# Edits to a nanobody against a GYD domain-containing protein

The starting design was a 113-residue nanobody, modelled against a helical surface of a GYD domain-containing protein from Pseudomonadota. Every structure and outcome described here was computed, and none was measured.

Target: MSYVTVSNWNLESWDDSMLGIAQDKFVPMIQALGATTVSMVRTGDLSMMVVTHYPDGETAKIAAEKISEIRSEAAAEFSMSLVSVQAGEVLASG

Starting nanobody: DVQLQASGGGSVQAGGSLRLSCVASQNISGAKFVGWYRQVPGSQRERVALIYRDKPYYAGSVEGRFTISRDNAKNSIYLQMNNLKPEDSAVYYCRAWLGQDYWGQGTQVTVSS

Backbone model:
């Protein structure tokens, strides 16, 4: 069963260079943990959501041990703070 | 192995100008992004200016006062700082991304009122 994590973030500011750094640096770092897809979603003027898919819960569990370092680096890079993390097994998809 | 050497810092009175230079030991024309960051003791390093896909981006606090540029022929990144303010005082670090981060050693900028 595939597995998904969702993290929510507040930002101090926003500009398009964040997209470049996210796309060229942080998305590949997360993919290297075994993620099948990584989506960084703008949810408001100063809020963002990161949705990460894994092939199974074991891969997601191992990734969770390392993701905190990536999140800390991204928080410093973008001047953003973590609001919440939710995770779960995918019960249905299309 | 890429090494970045930052220089050009110094002491200046408010309203003054400085130009920072960063020279790379190898060709950095392929860097996906290059930039200048700054840090005061006890705080996180913050972005000042960045070039991504040949377009510059600036922190709001320096917009209109600072100009980032790169000279690929000289393997150099520059930051022109005009109308300096005491709050611009920090150690400034240059950065280049070539599949991994490379950082300069820093150059101190001190702005007195």

Numbering runs sequentially along each chain, without an antibody scheme. Binder F33 (CDR1) and L50 (CDR2) packed against target I21, while the CDR2 tyrosines Y52 and Y57 covered target G20 and D15–S17, respectively. In CDR3, W97 lay against target K25, R95 formed a salt bridge with target E77, and D101 formed one with target K25. From the framework, Y37 hydrogen-bonded to target E77, Q44 touched target A76, and R47 engaged target D15 and S17.

Each candidate was built on the running best, initially this design, and compared with it.

## Y58V

Y58V scored level with the running best and was not kept. Neither the tyrosine nor the smaller valine at this CDR2 position made steady target contact. New contacts elsewhere, from binder K32 to target D24 and binder R47 to target E77, brought no net gain.

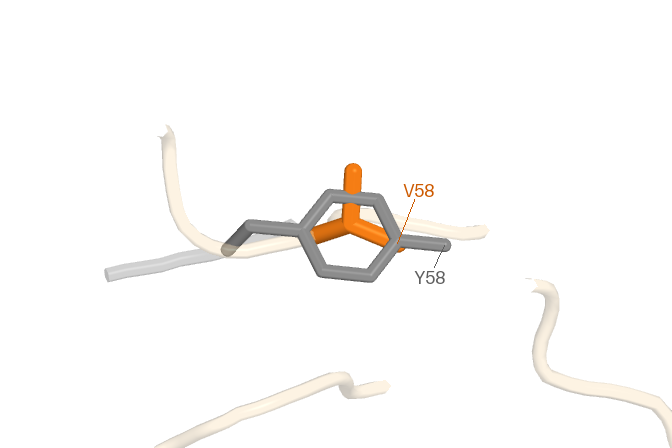
Y58V, with no target residue near enough to draw; close-ups show old side chains in gray, new ones in orange and target residues in blue. In every panel, a dashed line is a polar contact in that particular model; a bond that most other predictions lack is treated as absent in the text.

## R95N

With R95N, the modelled interface deteriorated. The arginine had paired with target E77 despite lying near the like-charged target K25, whereas the short, neutral asparagine held no steady contact. The lost salt bridge probably mattered more than any relieved repulsion, even though binder R47 now paired with E77.

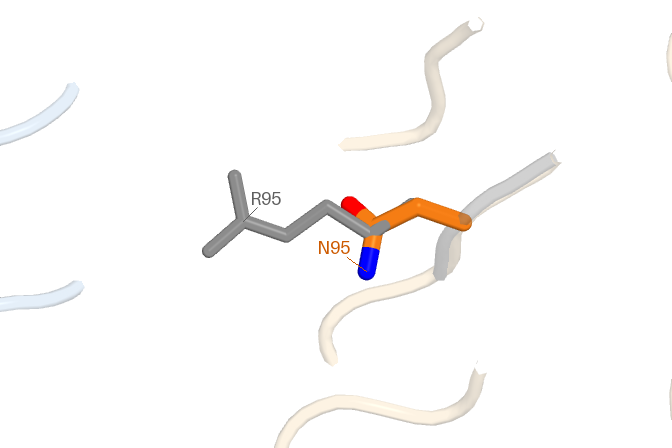
R95N, with the old binder laid onto the new pose and no target residue close enough to draw.

## I28L

I28L left the score about the same and was dropped. Both hydrophobic isomers lacked steady target contact from this CDR1 site, although binder K32 came to rest against target D24.

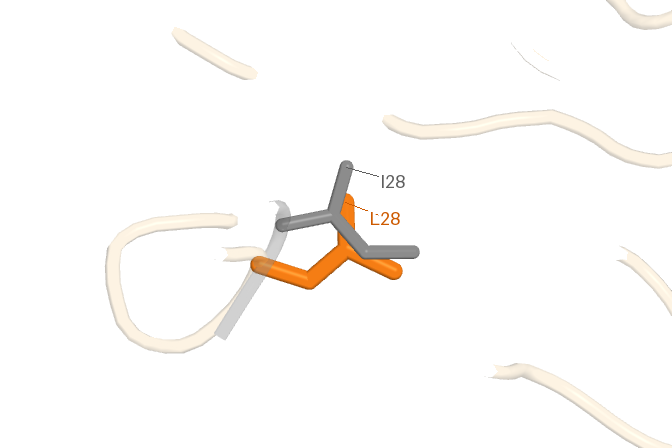
I28L, with no target residue in drawing range.

## L50V

The L50V candidate scored below the running best. Leucine had packed on target I21, and with valine the nanobody could not be placed reliably. One carbon shorter, valine may have failed to reach this hydrophobic partner.

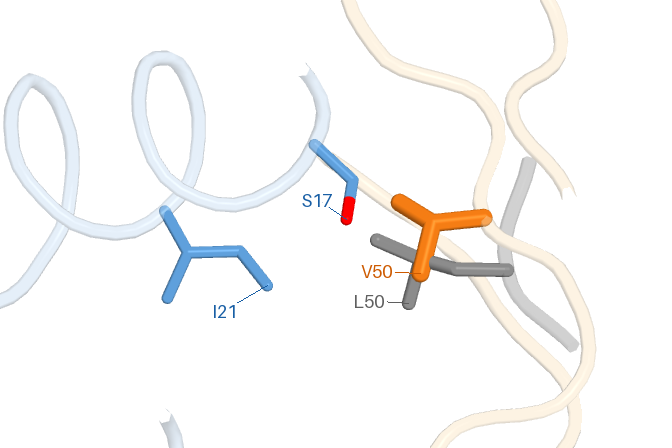
L50V beside target S17 and I21.

## L50Y, Y52F and R95L

Combining L50Y, Y52F and R95L made the modelled interface much worse, leaving its geometry uncertain. The edits put a bulky ring at the contact with target I21, removed a hydroxyl near target G20 and deleted the charge paired with target E77. Their effects could not be separated.

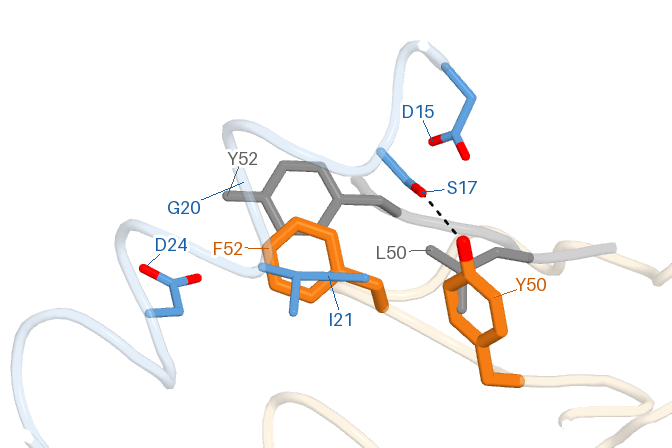
Y52F and L50Y with target D15, S17, G20, I21 and D24.

## L50N, Y52N and D101Y

The set L50N, Y52N and D101Y scored far below the running best, with no dependable docking. Small polar amides replaced the side chains covering target I21 and G20, and target K25 lost its acidic partner. Both lost packing and lost charge pairing could have contributed.

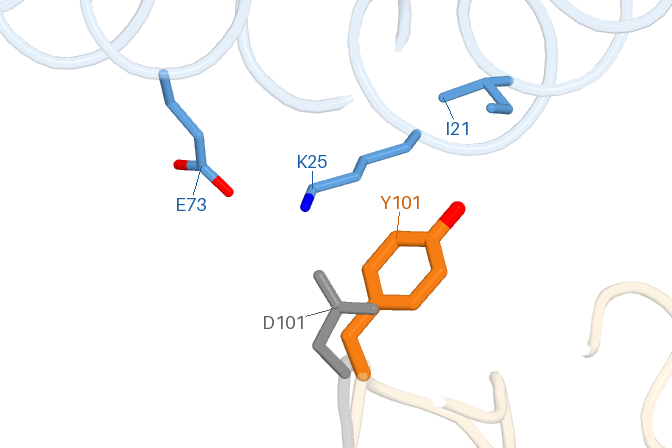
D101Y near target I21, K25 and E73, with the variant laid onto the earlier design's pose.

## Y57R

Y57R made no appreciable difference and was not retained. Arginine still packed on target D16 and S17, giving up contact with target D15 but forming a salt bridge with D16. This acidic patch apparently accepted either a ring or a long cation.

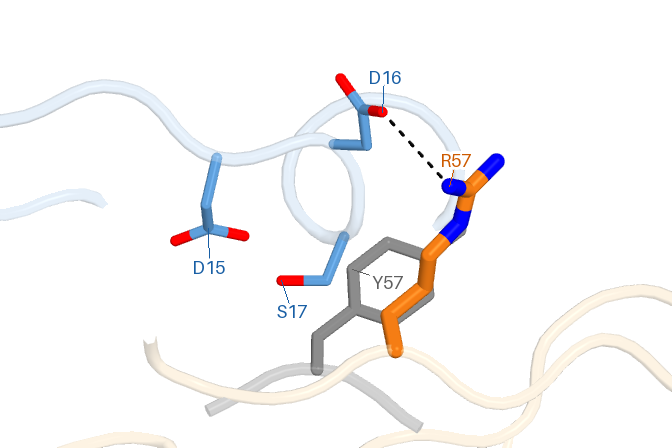
Y57R alongside target D15, D16 and S17.

## Y52F, Y57R and D101G

Together, Y52F, Y57R and D101G caused a steep deterioration, and no trustworthy placement emerged. Since Y57R alone had been neutral, the likelier causes were the missing hydroxyl at binder position 52 and the lost salt bridge to target K25.

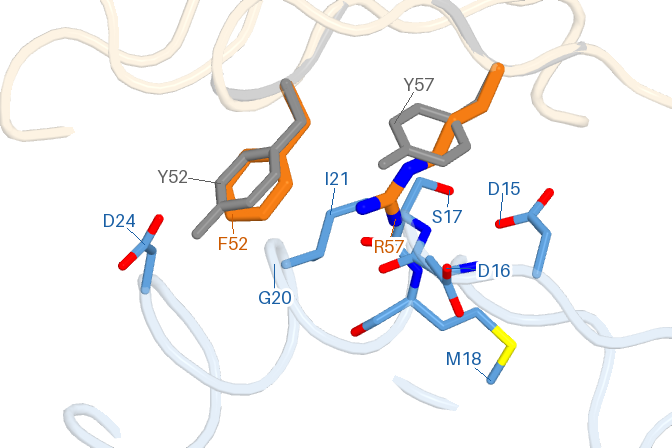
Y52F and Y57R with target D15–M18, G20, I21 and D24, the variant laid onto the earlier design's pose.

## K32S, K55D and W97Y

The candidate carrying K32S, K55D and W97Y scored above the running best and replaced it. In CDR1, the compact serine packed on target D24, which lysine had only grazed. Tyrosine preserved the aromatic contact with target K25, while position 55 in CDR2 had no steady contact before or after.

Binder R47 also gained packing on target I21, plus a salt bridge and a backbone hydrogen bond to target E77. In this design, binder Y52 hydrogen-bonded to target D24. No single edit could be credited.

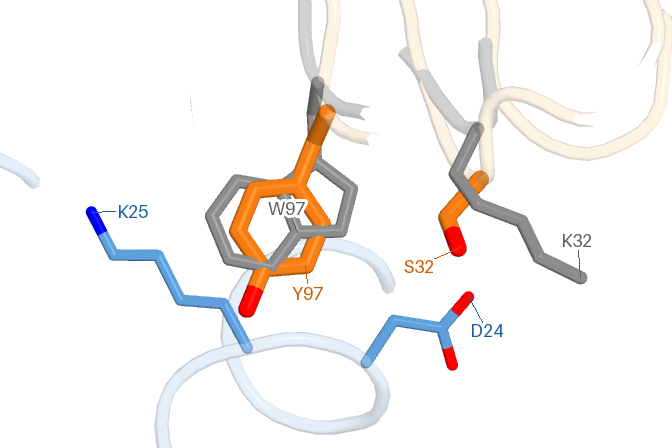
W97Y and K32S with target D24 and K25.

## Y97N

After Y97N, the modelled interface deteriorated sharply and the binding arrangement was unresolved. Tyrosine, like tryptophan before it, had lain against target K25. An aromatic face suits lysine's long hydrocarbon stem, and asparagine probably offered too little surface.

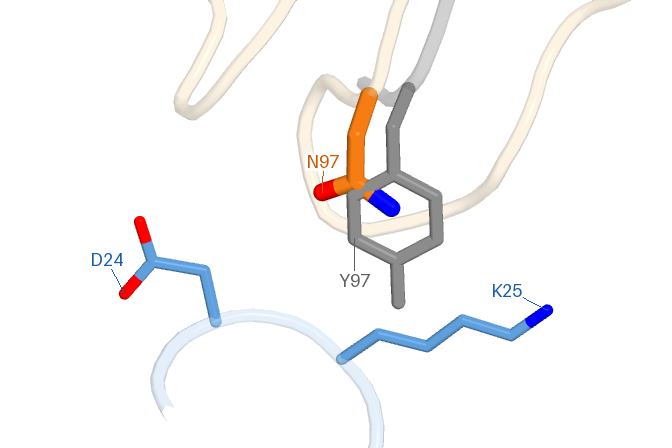
Y97N near target D24 and K25.

## D101S

D101S fell far below the running best, without a convincing docked model. The aspartate had bridged to target K25 while sitting close to the acidic target E73. Serine removed both attraction and repulsion, so the result suggested that the salt bridge mattered more.

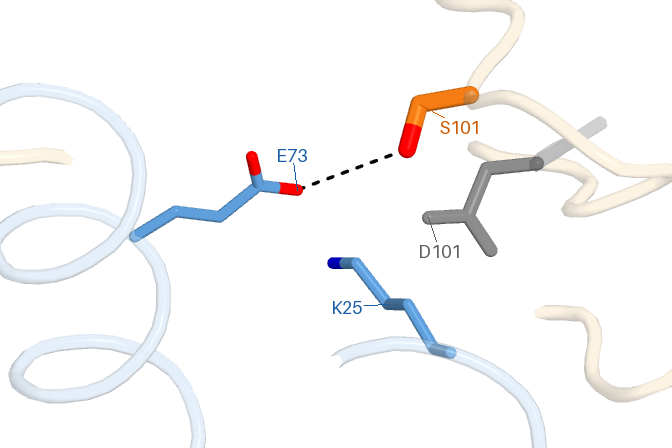
D101S with target K25 and E73.

## S32Y, R95H and Y97E

A large deterioration followed S32Y, R95H and Y97E, and the nanobody's position became uncertain. The edits added bulk beside target D24, removed the arginine paired with target E77 and traded the ring on target K25 for an acid. That potential charge pair did not rescue the combination.

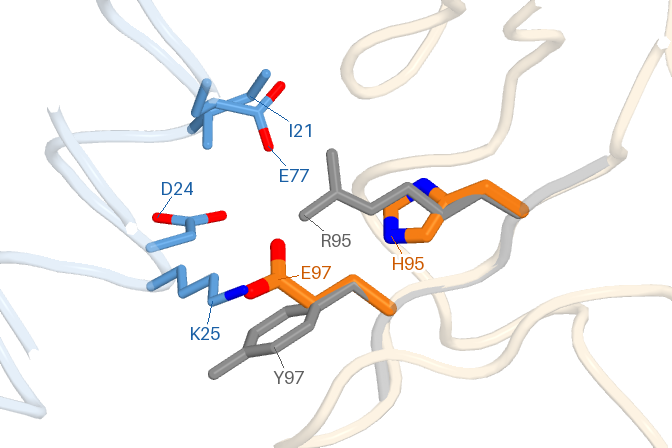
Y97E and R95H with target I21, D24, K25 and E77, the variant laid onto the earlier design's pose.

## Y52F

On its own, Y52F scored far below the running best and gave no reliable complex. The tyrosine had packed on target G20 and D24 and hydrogen-bonded to D24. Phenylalanine lacks only the hydroxyl, which pointed to that bond as an important anchor.

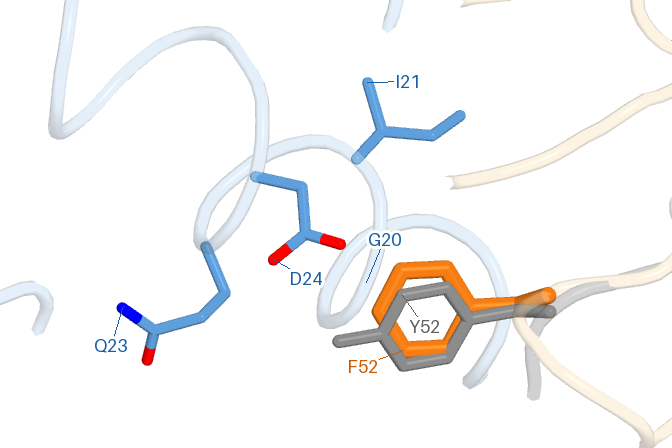
Y52F with target G20, I21, Q23 and D24, the variant laid onto the earlier design's pose.

## S32E

S32E greatly worsened the modelled interface, leaving the docking in doubt. Serine had sat against target D24, where a longer, negatively charged glutamate would plausibly be repelled.

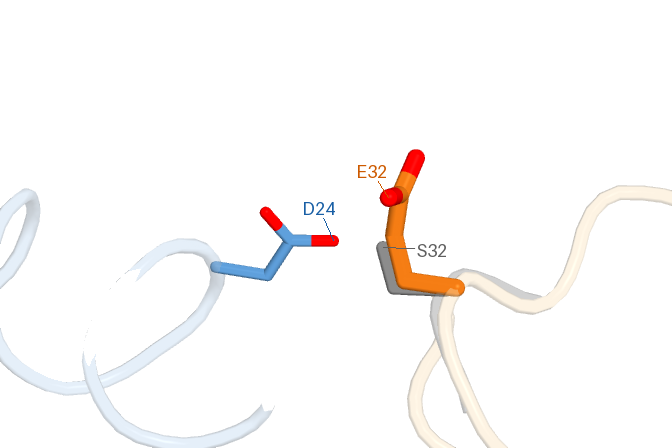
S32E near target D24, with the variant laid onto the earlier design's pose.

## Y52H

With Y52H, the score dropped far below the running best. The nanobody docked differently, and histidine merely brushed target L19 and Q23. Although it can form hydrogen bonds, histidine is shorter than tyrosine and perhaps could not both cover target G20 and reach target D24.

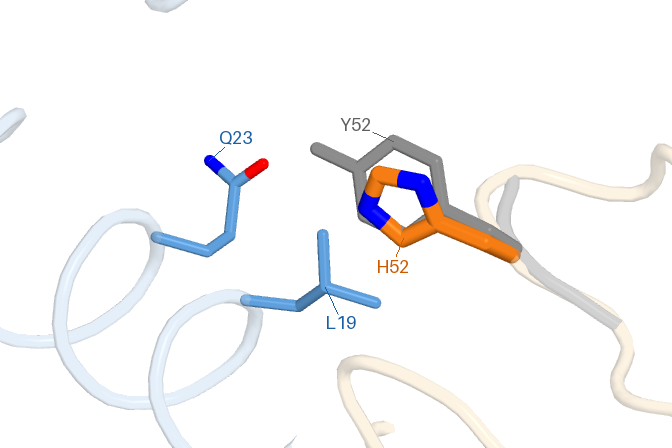
Y52H with target L19 and Q23, the old binder laid onto the new pose.

## S32Y, F33M and Y57H

The modelled interface deteriorated heavily under S32Y, F33M and Y57H, and no placement was convincing. A large ring replaced the serine beside target D24, a flexible chain replaced the ring on target I21, and a smaller ring replaced the tyrosine on target D16 and S17. None of these edits was tested alone.

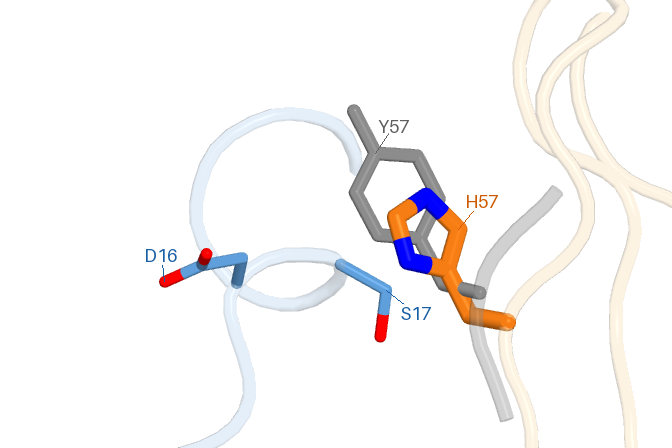
Y57H beside target D16 and S17.

## P56T

P56T improved the modelled interface and was carried into the running best. Neither residue made steady target contact, so the contacts did not explain the gain. Removing proline's backbone constraint may have let CDR2 settle more favorably.

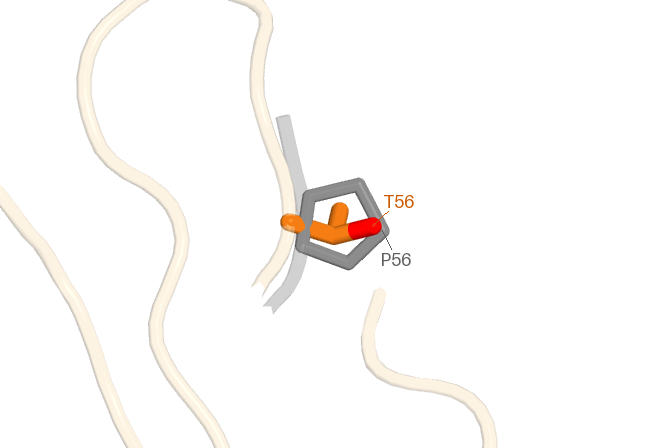
P56T, with no target residue near enough to appear.

## S32Y, Y97W and D101E

S32Y, Y97W and D101E together scored far below the running best, with the docking unresolved. Tryptophan had packed on target K25 in the starting design, and glutamate kept the charge of binder D101 on a longer chain. Crowding at target D24 was a possible cause, as every candidate with S32Y fared badly, but that edit was never isolated.

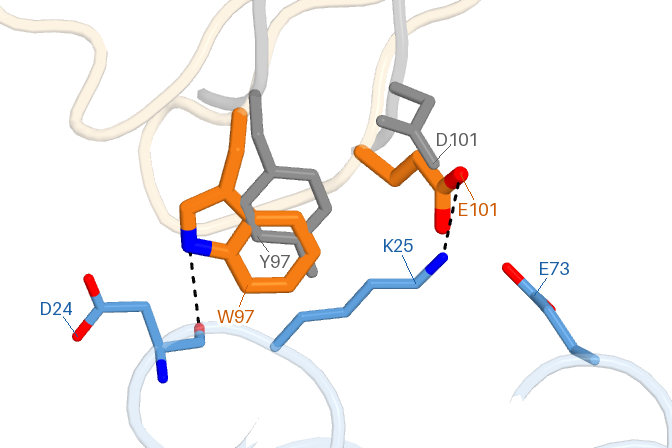
D101E and Y97W with target D24, K25 and E73.

## F33W, L50P and Y57D

The combination of F33W, L50P and Y57D ended far below the running best. The nanobody shifted: tryptophan left target I21 for target M29, E69 and E73, and proline only skimmed target K25 and E73. Aspartate, perhaps repelled from the acidic patch around target D16, paired with K25 but lay near the like-charged target E77.

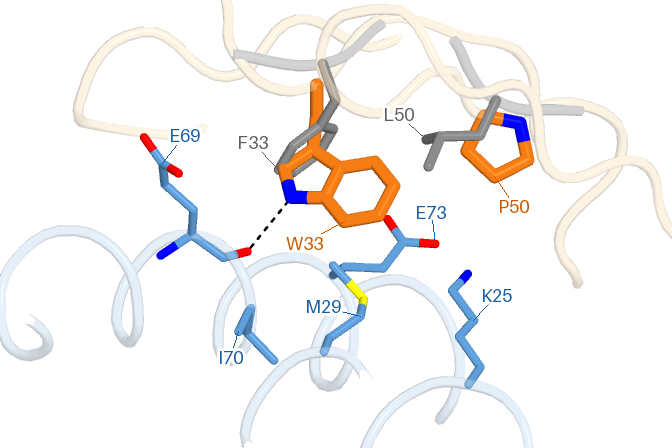
F33W and L50P with target K25, M29, E69, I70 and E73, the old binder laid onto the new pose.

## The resulting design

The best design overall carried K32S, K55D, P56T and W97Y. It scored far above the starting design, and its predicted interface was moderately confident.

Final nanobody: DVQLQASGGGSVQAGGSLRLSCVASQNISGASFVGWYRQVPGSQRERVALIYRDDTYYAGSVEGRFTISRDNAKNSIYLQMNNLKPEDSAVYYCRAYLGQDYWGQGTQVTVSS

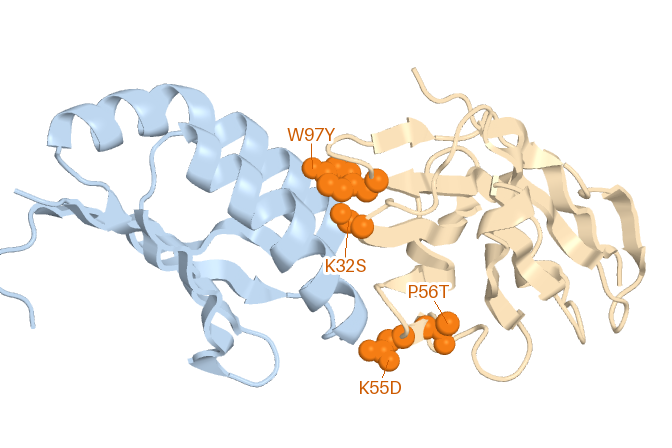
The whole final complex, with the target pale blue, the binder pale orange and side chains that differ from the start as orange spheres.

## What this target wants from a binder

The predictions favored hydrophobic cover for target I21, supplied by binder F33 and L50, surrounded by matched polar contacts. At target D24, they favored binder Y52 with its hydroxyl, and the best design placed a small, neutral S32 alongside. Target K25 was best served by an aromatic ring at binder position 97 and aspartate at 101. Target E77 paired with binder R95 and R47 and hydrogen-bonded to binder Y37. Binder position 57 tolerated tyrosine or arginine against target D16 and S17.

The models argued against shortening binder L50, replacing Y52 even conservatively, putting an acid at position 32 or a small amide at 97, and neutralizing R95 or D101 to relieve nearby like charges. Evidence against bulk at position 32 came only from combined edits.